Engineer: The target is a MarR family transcriptional regulator from Streptomyces.

Target sequence: MTTTPLKPLGYYLKALDALISEDFARTLSAHELTRRDWQVLHSLALQGPLARPVLSGLLEPFWEPGARILDEVAGALIARGRLTADGDTLALTEAGRRTHAEVATLVDAGRARLMRGLTDDDYLRTVTVLDRMTANLTPGR

Starting minibinder: SVAELIRYFLFFGNKAYGPSPEVLFKLLLEYAKGDPKLRELIIKVYENYKRDGNISFLKEYLEEN

Here is the predicted structure of the unmutated complex.
Amino acid sequence: MTTTPLKPLGYYLKALDALISEDFARTLSAHELTRRDWQVLHSLALQGPLARPVLSGLLEPFWEPGARILDEVAGALIARGRLTADGDTLALTEAGRRTHAEVATLVDAGRARLMRGLTDDDYLRTVTVLDRMTANLTPGR
Amino acid sequence: SVAELIRYFLFFGNKAYGPSPEVLFKLLLEYAKGDPKLRELIIKVYENYKRDGNISFLKEYLEEN
């Protein structure tokens, strides 16, 4: 087995982002979920039932603006028995809560695999350094 | 703001391999340094999250706006 010298920062940023994204997508696809599906399920699991405008406002920073994406995502999840609508309020069904719990467990396991041999302090130090670097290259900071 | 705090929780939970709850709490406190009111809210959020596994009590703050 051979190893190479450490690579530049940009290599690891690009490679790790791709690896994490691919692994997360595989986890979600095992339950026939997209990332947007998960974002809705997780928001409702974390907050409980929410009115559509409230949920849309919470998710807007993660989604493309100006689209009626929530209605499409929620509609599909309702059709699959994961959400229920009572007027303007969306909530997880029992099946939705179970799906969320199962995926959350897999996501936690994935995090544990990523962090094998590492500590929470390692994570904090890493993101702190990346934040400083981002600030240094951001105009006005 | 309360909405920003909720989105911060969602942001890390909605990204693959986000931080542990302890790391998330530390990150939020660093974000809120210099803002005593926000720091107090973050502490309450974490205490409730550890106890209940959710942040549903913040929902009332969102619906008031």

Analyst: All structures and outcomes here are computed predictions, not measurements.

Engineer: What does Leu10Met + Tyr49Arg do to the starting binder?

Analyst: Predicted affinity is about the same, so the start remains the working design. Met10 touches the target's Ser43, Leu46 and Leu58, just as leucine does. Arg49 gives up only a glancing contact with target Leu46.

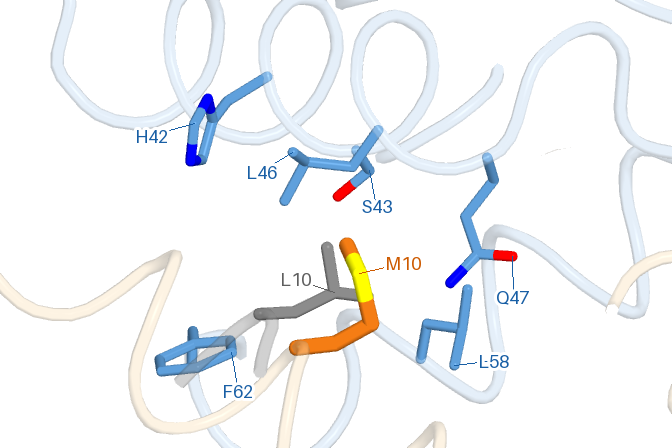
Leu10Met is shown with the old side chain gray, the new one orange, and target residues including Ser43, Leu46 and Leu58 blue. In every panel, a dashed line is a polar contact in that particular model; the text follows the consensus of the predictions, so the two can differ.

Engineer: What about Asn14Leu?

Analyst: It is predicted to bind better and becomes the working design. In the binder's first helix, asparagine rests against target Gln39 alone, while leucine also reaches His42 and Phe62. A nonpolar side chain probably suits those rings.

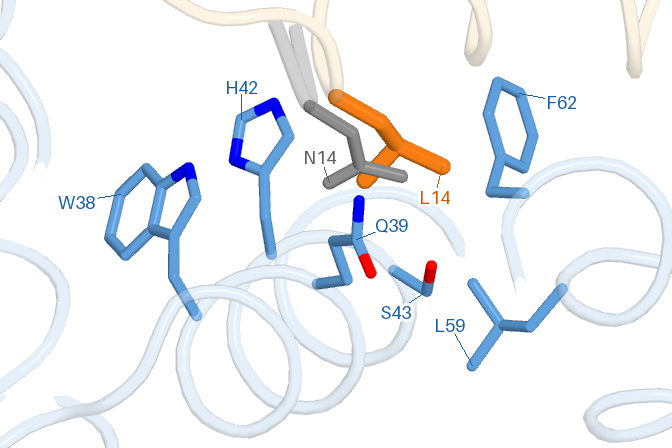
Asn14Leu is shown with target Gln39, His42 and Phe62.

Engineer: And Lys15Arg?

Analyst: The edit is predicted to be harmless but no improvement, and is not kept. This loop position stays positively charged, while its contact with target Phe62 fades.

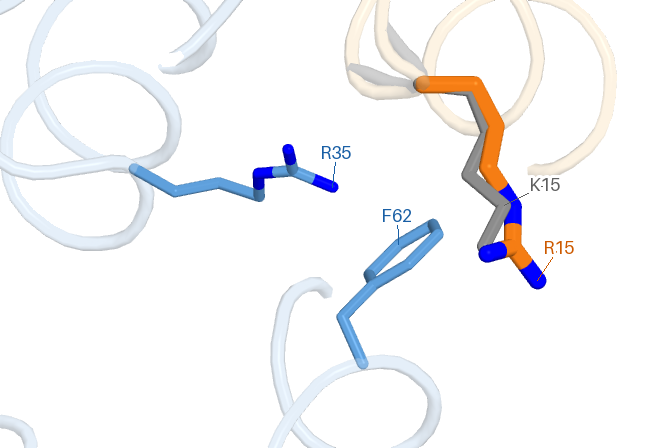
Lys15Arg appears beside target Arg35 and Phe62.

Engineer: How does Leu10Met + Gly13Ser + Ala16Pro fare?

Analyst: Predicted affinity is higher, and all three carry forward. Pro16 keeps alanine's contact with target Phe24 and adds Arg35, perhaps also stiffening the binder's loop. Met10 trades target Leu58 for Ser43, and Ser13 only grazes the target. No single edit can take the credit.

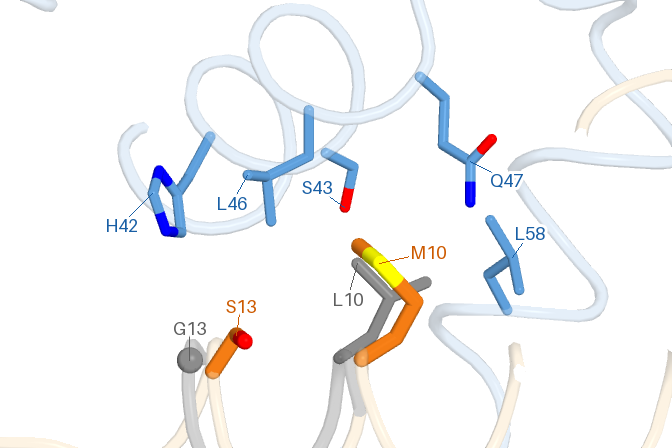
Leu10Met and Gly13Ser appear with target His42, Ser43, Leu46 and Leu58.

Engineer: What comes of Ile6Leu + Lys15His + Ser20Asp?

Analyst: Together they are predicted to boost binding, and they join the working design. Leu6 settles against target Leu58. His15 keeps the contact with target Phe62 without lysine's positive charge near Arg35. These changes may outweigh placing Asp20 near the target's similarly negative Asp120.

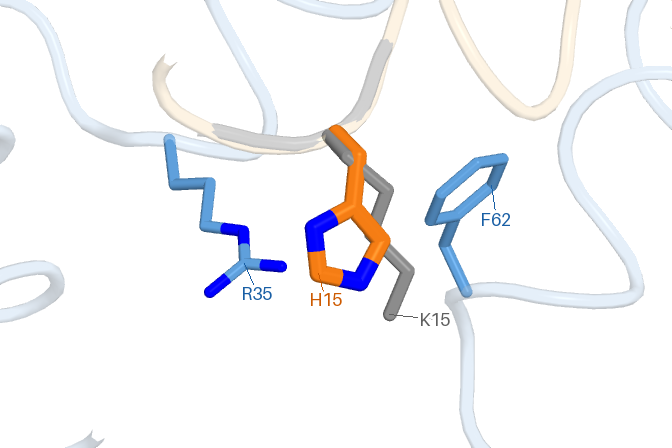
Lys15His is shown with target Arg35 and Phe62.

Engineer: And Phe12Leu + Asp20Pro?

Analyst: The pair is predicted to be advantageous and is kept. In the binder's loop, Pro20 removes the negative charge near target Asp120 and nestles against Arg111, Met115 and Tyr123. Binder position 12 makes no lasting target contact either way, so proline is the likelier cause, though it is not isolated.

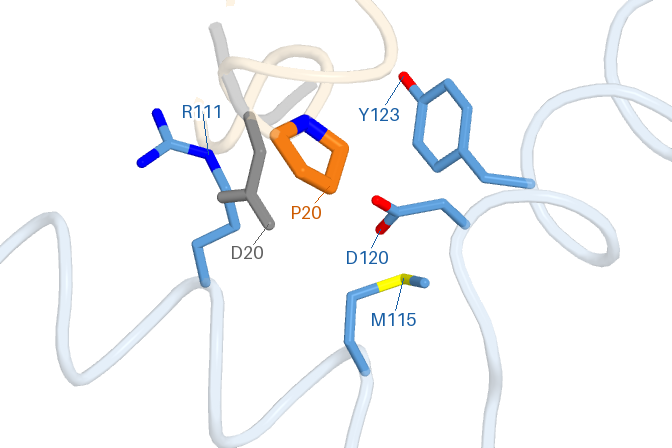
Asp20Pro appears among target Arg111, Met115, Asp120 and Tyr123.

Engineer: What happens with Met10Ile + Leu14Phe + Lys26Gly?

Analyst: This design is predicted to bind far worse and is dropped. Met10 contacts target Ser43, Leu46, Gln47 and Leu58, whereas branched Ile10 merely brushes Leu46. Phe14 loses target Gln39 and Phe62, and Gly26 may loosen the binder's second helix. Any of these could contribute.

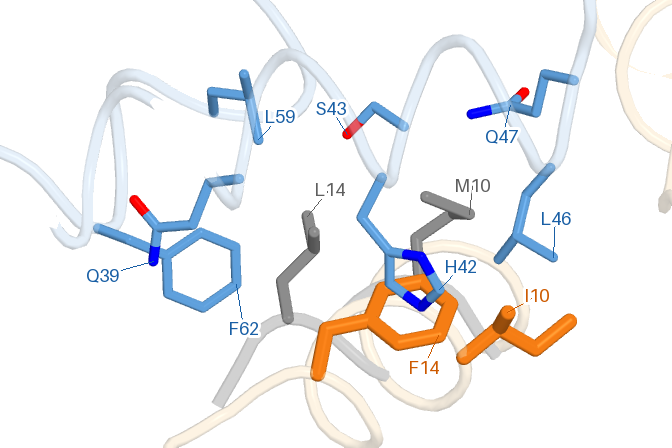
Leu14Phe and Met10Ile appear with target Gln39, His42, Leu46 and Phe62.

Engineer: How about Phe11Met + Tyr17His?

Analyst: Predicted affinity is much lower, so neither stays. Met11 still touches target Phe62. In the binder's loop, Tyr17 hydrogen-bonds to target Asp23 and Thr27. The shorter histidine keeps only the Asp23 bond and, despite gaining Ile20 and Leu114, loses target Phe24, Val107 and Arg111.

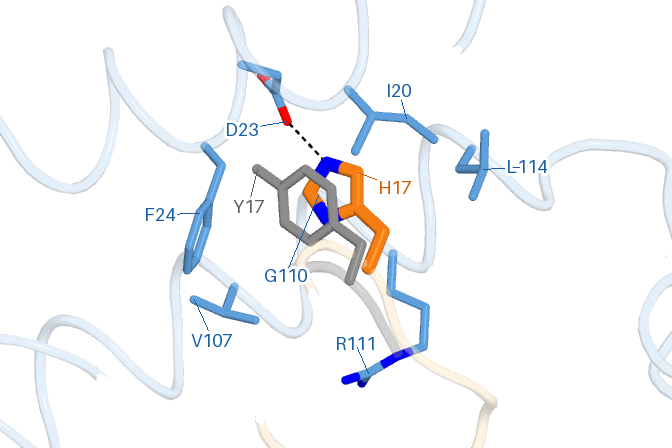
Tyr17His is shown with target Asp23, Phe24, Val107 and Arg111.

Engineer: And Tyr17His + Leu27Trp + Lys59Leu?

Analyst: The set is predicted to be very damaging and is left out. His17 makes neither of tyrosine's hydrogen bonds, and Leu59 cannot replace lysine's bonds to the backbone of target Gln47 and Pro49. Trp27 extends from target Leu124 to Tyr123 and Val127, apparently without compensating.

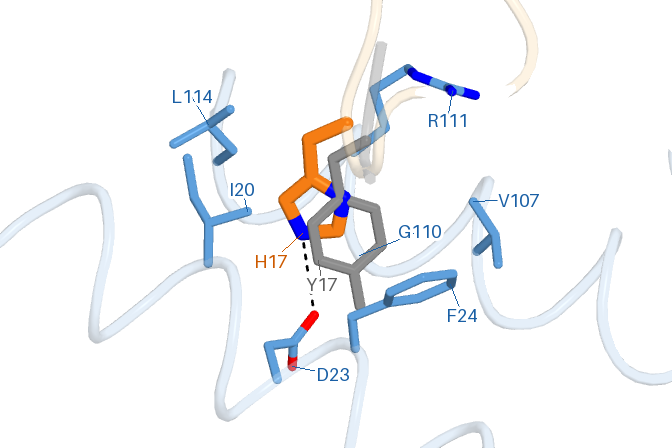
Tyr17His appears with target Ile20, Asp23 and Gly110.

Engineer: What does Tyr17His do alone?

Analyst: It is predicted to diminish binding, so tyrosine stays. Histidine bonds to target Asp23 but loses Thr27, Val107 and Arg111. Tyrosine's longer reach and hydroxyl seem to matter here. The larger drops in the two previous designs suggest that their other edits add harm.

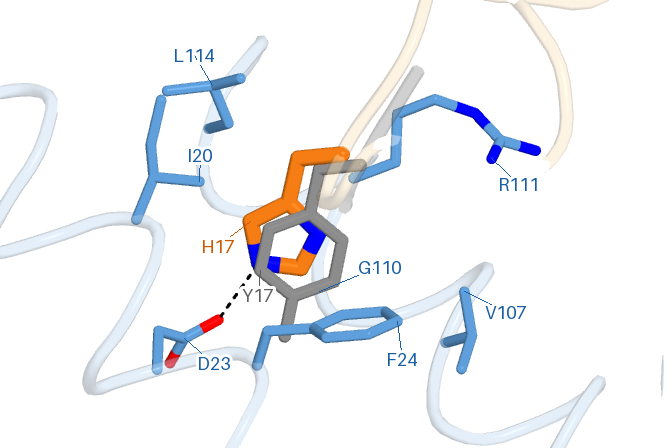
Tyr17His is drawn among target Ile20, Asp23, Phe24 and Gly110.

Engineer: And Phe11Tyr?

Analyst: It is predicted to be tolerated, with no gain, and is not adopted. Both rings lie against target Phe62, and tyrosine's added contact with Pro61 makes no evident difference.

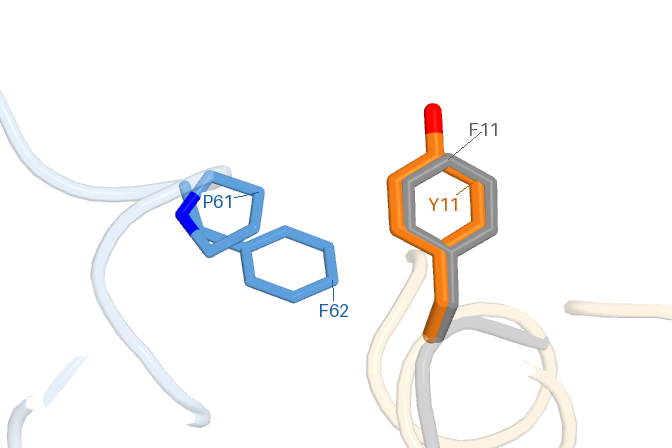
Phe11Tyr appears beside target Pro61 and Phe62.

Engineer: What follows from Leu14Ile + Tyr49Phe + Ile55Leu?

Analyst: Predicted affinity is lower, and the working design stands. Ile14 loses target His42 and the hydrogen bond from its own backbone to target Gln39. Phe49 lets go of target Leu46, while Leu55 loses target Gln47 and a backbone-to-backbone bond with Leu46. Even conservative swaps can shed contacts.

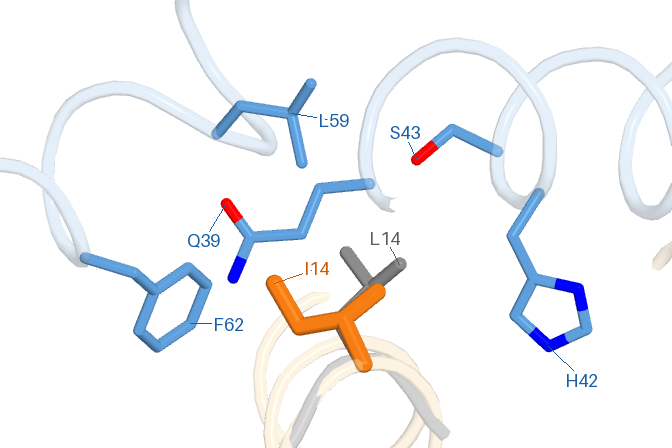
Leu14Ile is shown with target Gln39, His42 and Phe62.

Engineer: How about Leu14Ile + Leu27Ala?

Analyst: The pair is predicted to be harmful and is discarded. Ile14 retains only target Phe62, and Ala27 seems too short to reach target Leu124. Branching next to the backbone may fit binder position 14 poorly, but isoleucine is never the sole edit.

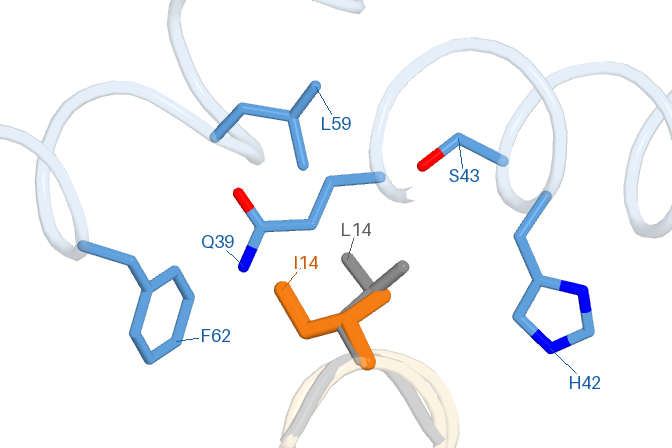
Leu14Ile appears among target Gln39, His42, Leu59 and Phe62.

Engineer: And Met10Gln + Phe11Trp + Glu22Arg?

Analyst: They are predicted to diminish binding sharply, and none is kept. Yet Gln10 hydrogen-bonds to target Ser43 and Gln47, Trp11 adds target Pro61, and Arg22 forms salt bridges with target Asp120 and Asp121. Those gains don't explain the drop. Losing methionine's contact with target Leu46, and stripping water from a polar amide, might contribute.

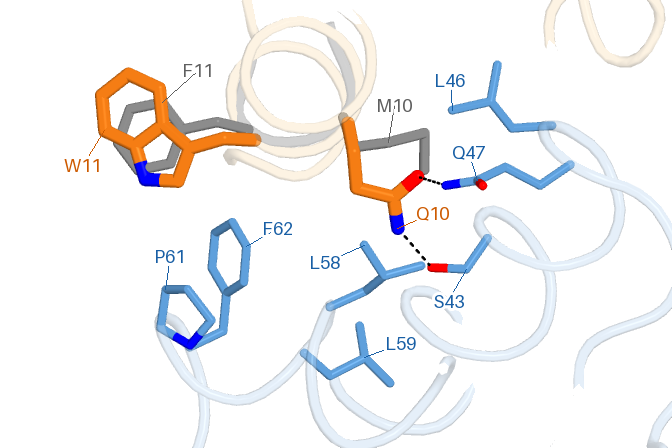
Met10Gln and Phe11Trp appear with target Ser43, Gln47, Pro61 and Phe62.

Engineer: What about Val23Ile + Tyr46Glu?

Analyst: The pair is predicted to be helpful and enters the working design. In the binder's second helix, Ile23 meets target Asp120, Tyr123 and Leu124, as valine does. Binder position 46 has no stable target contact before or after, so the contacts leave this gain unexplained.

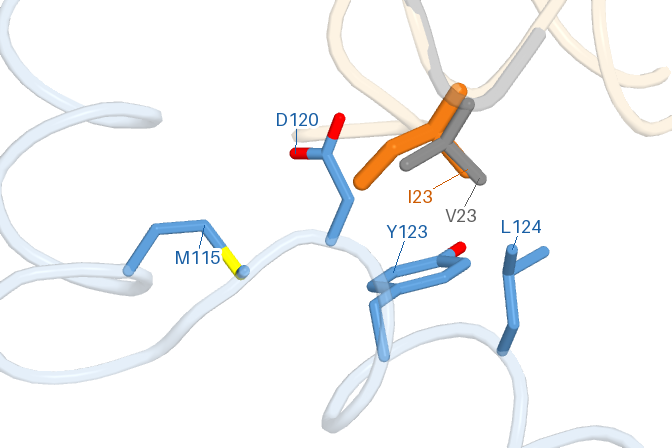
Val23Ile is shown with target Asp120, Tyr123 and Leu124.

Engineer: How does Ser13Asp + His15Trp fare?

Analyst: It is predicted to bind worse and is set aside. Asp13 gains a hydrogen bond to target His42, and Trp15 keeps target Phe62. However, binder Phe9, Met10 and Leu14 lose interactions with target Leu46, Gln47 and Gln39, respectively, suggesting that the first helix shifts.

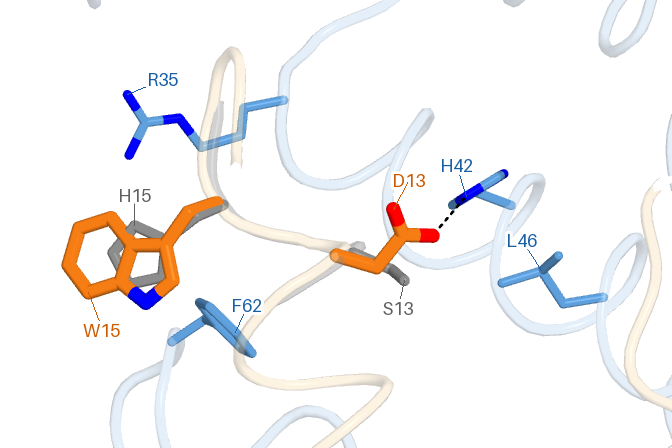
Ser13Asp and His15Trp appear with target Arg35, His42, Leu46 and Phe62.

Engineer: And Leu14Phe + Tyr17Ala + Glu22Arg?

Analyst: Predicted affinity is far lower, so the working design is unchanged. Ala17 gives up tyrosine's bonds to target Asp23 and Thr27 and most of its packing. Phe14 adds target Leu59 but loses the backbone bond to Gln39. Arg22's salt bridges with target Asp120 and Asp121 apparently cannot make up the difference.

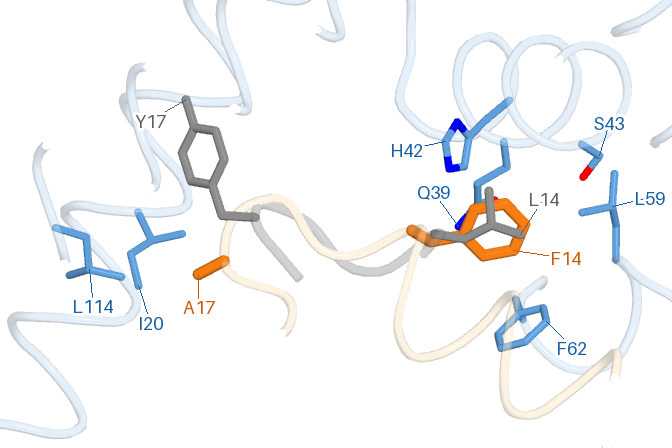
Tyr17Ala and Leu14Phe appear with target Ile20, Gln39, His42 and Phe62.

Engineer: What does Glu64Lys do?

Analyst: Predicted binding is essentially unchanged, and the edit is not kept. This position in the binder's fourth helix has no persistent target contact with either charge.

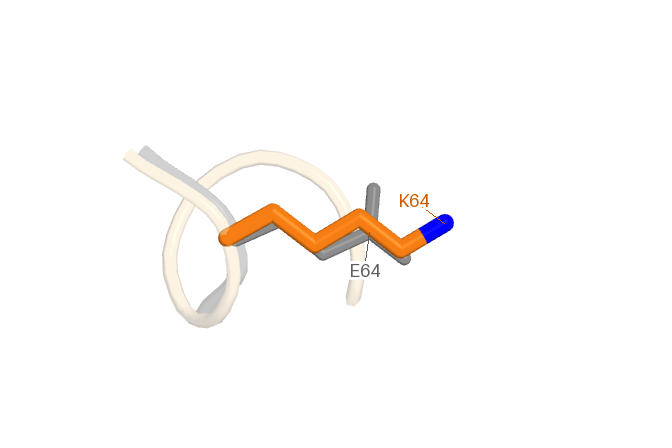
Glu64Lys is shown with no target residue close enough to draw.

Engineer: Which design is best overall?

Analyst: The working design that includes Val23Ile + Tyr46Glu, which is predicted to bind far better than the start.

Its sequence: SVAELLRYFMFLSLHPYGPPPEILFKLLLEYAKGDPKLRELIIKVEENYKRDGNISFLKEYLEEN

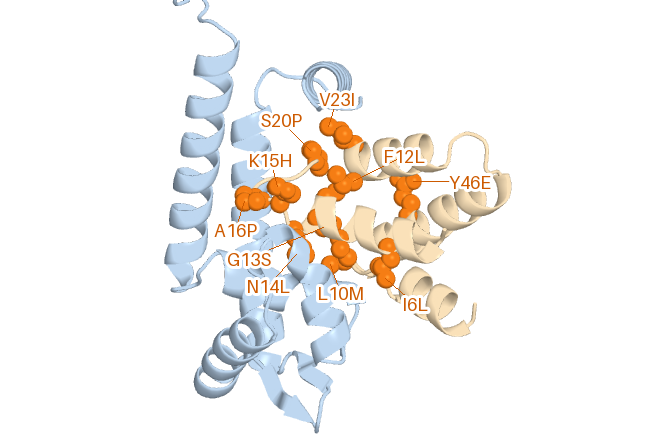
The final complex shows the target in pale blue, the binder in pale orange, and side chains that differ from the start as orange spheres.

Engineer: What does this target want from a binder?

Analyst: The predictions favor a nonpolar face on the binder's first helix: leucine at 14 against target Gln39, His42 and Phe62, methionine or leucine at 10 against target Leu46 and Leu58, and phenylalanine or tyrosine at 11 on target Phe62. In the following loop they favor Tyr17, bonded to target Asp23 and Thr27, with prolines at binder positions 16 and 20, although both prolines arrive alongside other edits. Binder Ile23 and Leu27 cover target Leu124, while binder Ile55 and Lys59 hydrogen-bond to the target's backbone.

The clearest thing to avoid is a smaller side chain at binder position 17. From combined edits only, the predictions also disfavor isoleucine or phenylalanine at 14 and isoleucine or glutamine at 10. They favor preserving this fit over trading it for new salt bridges or hydrogen bonds.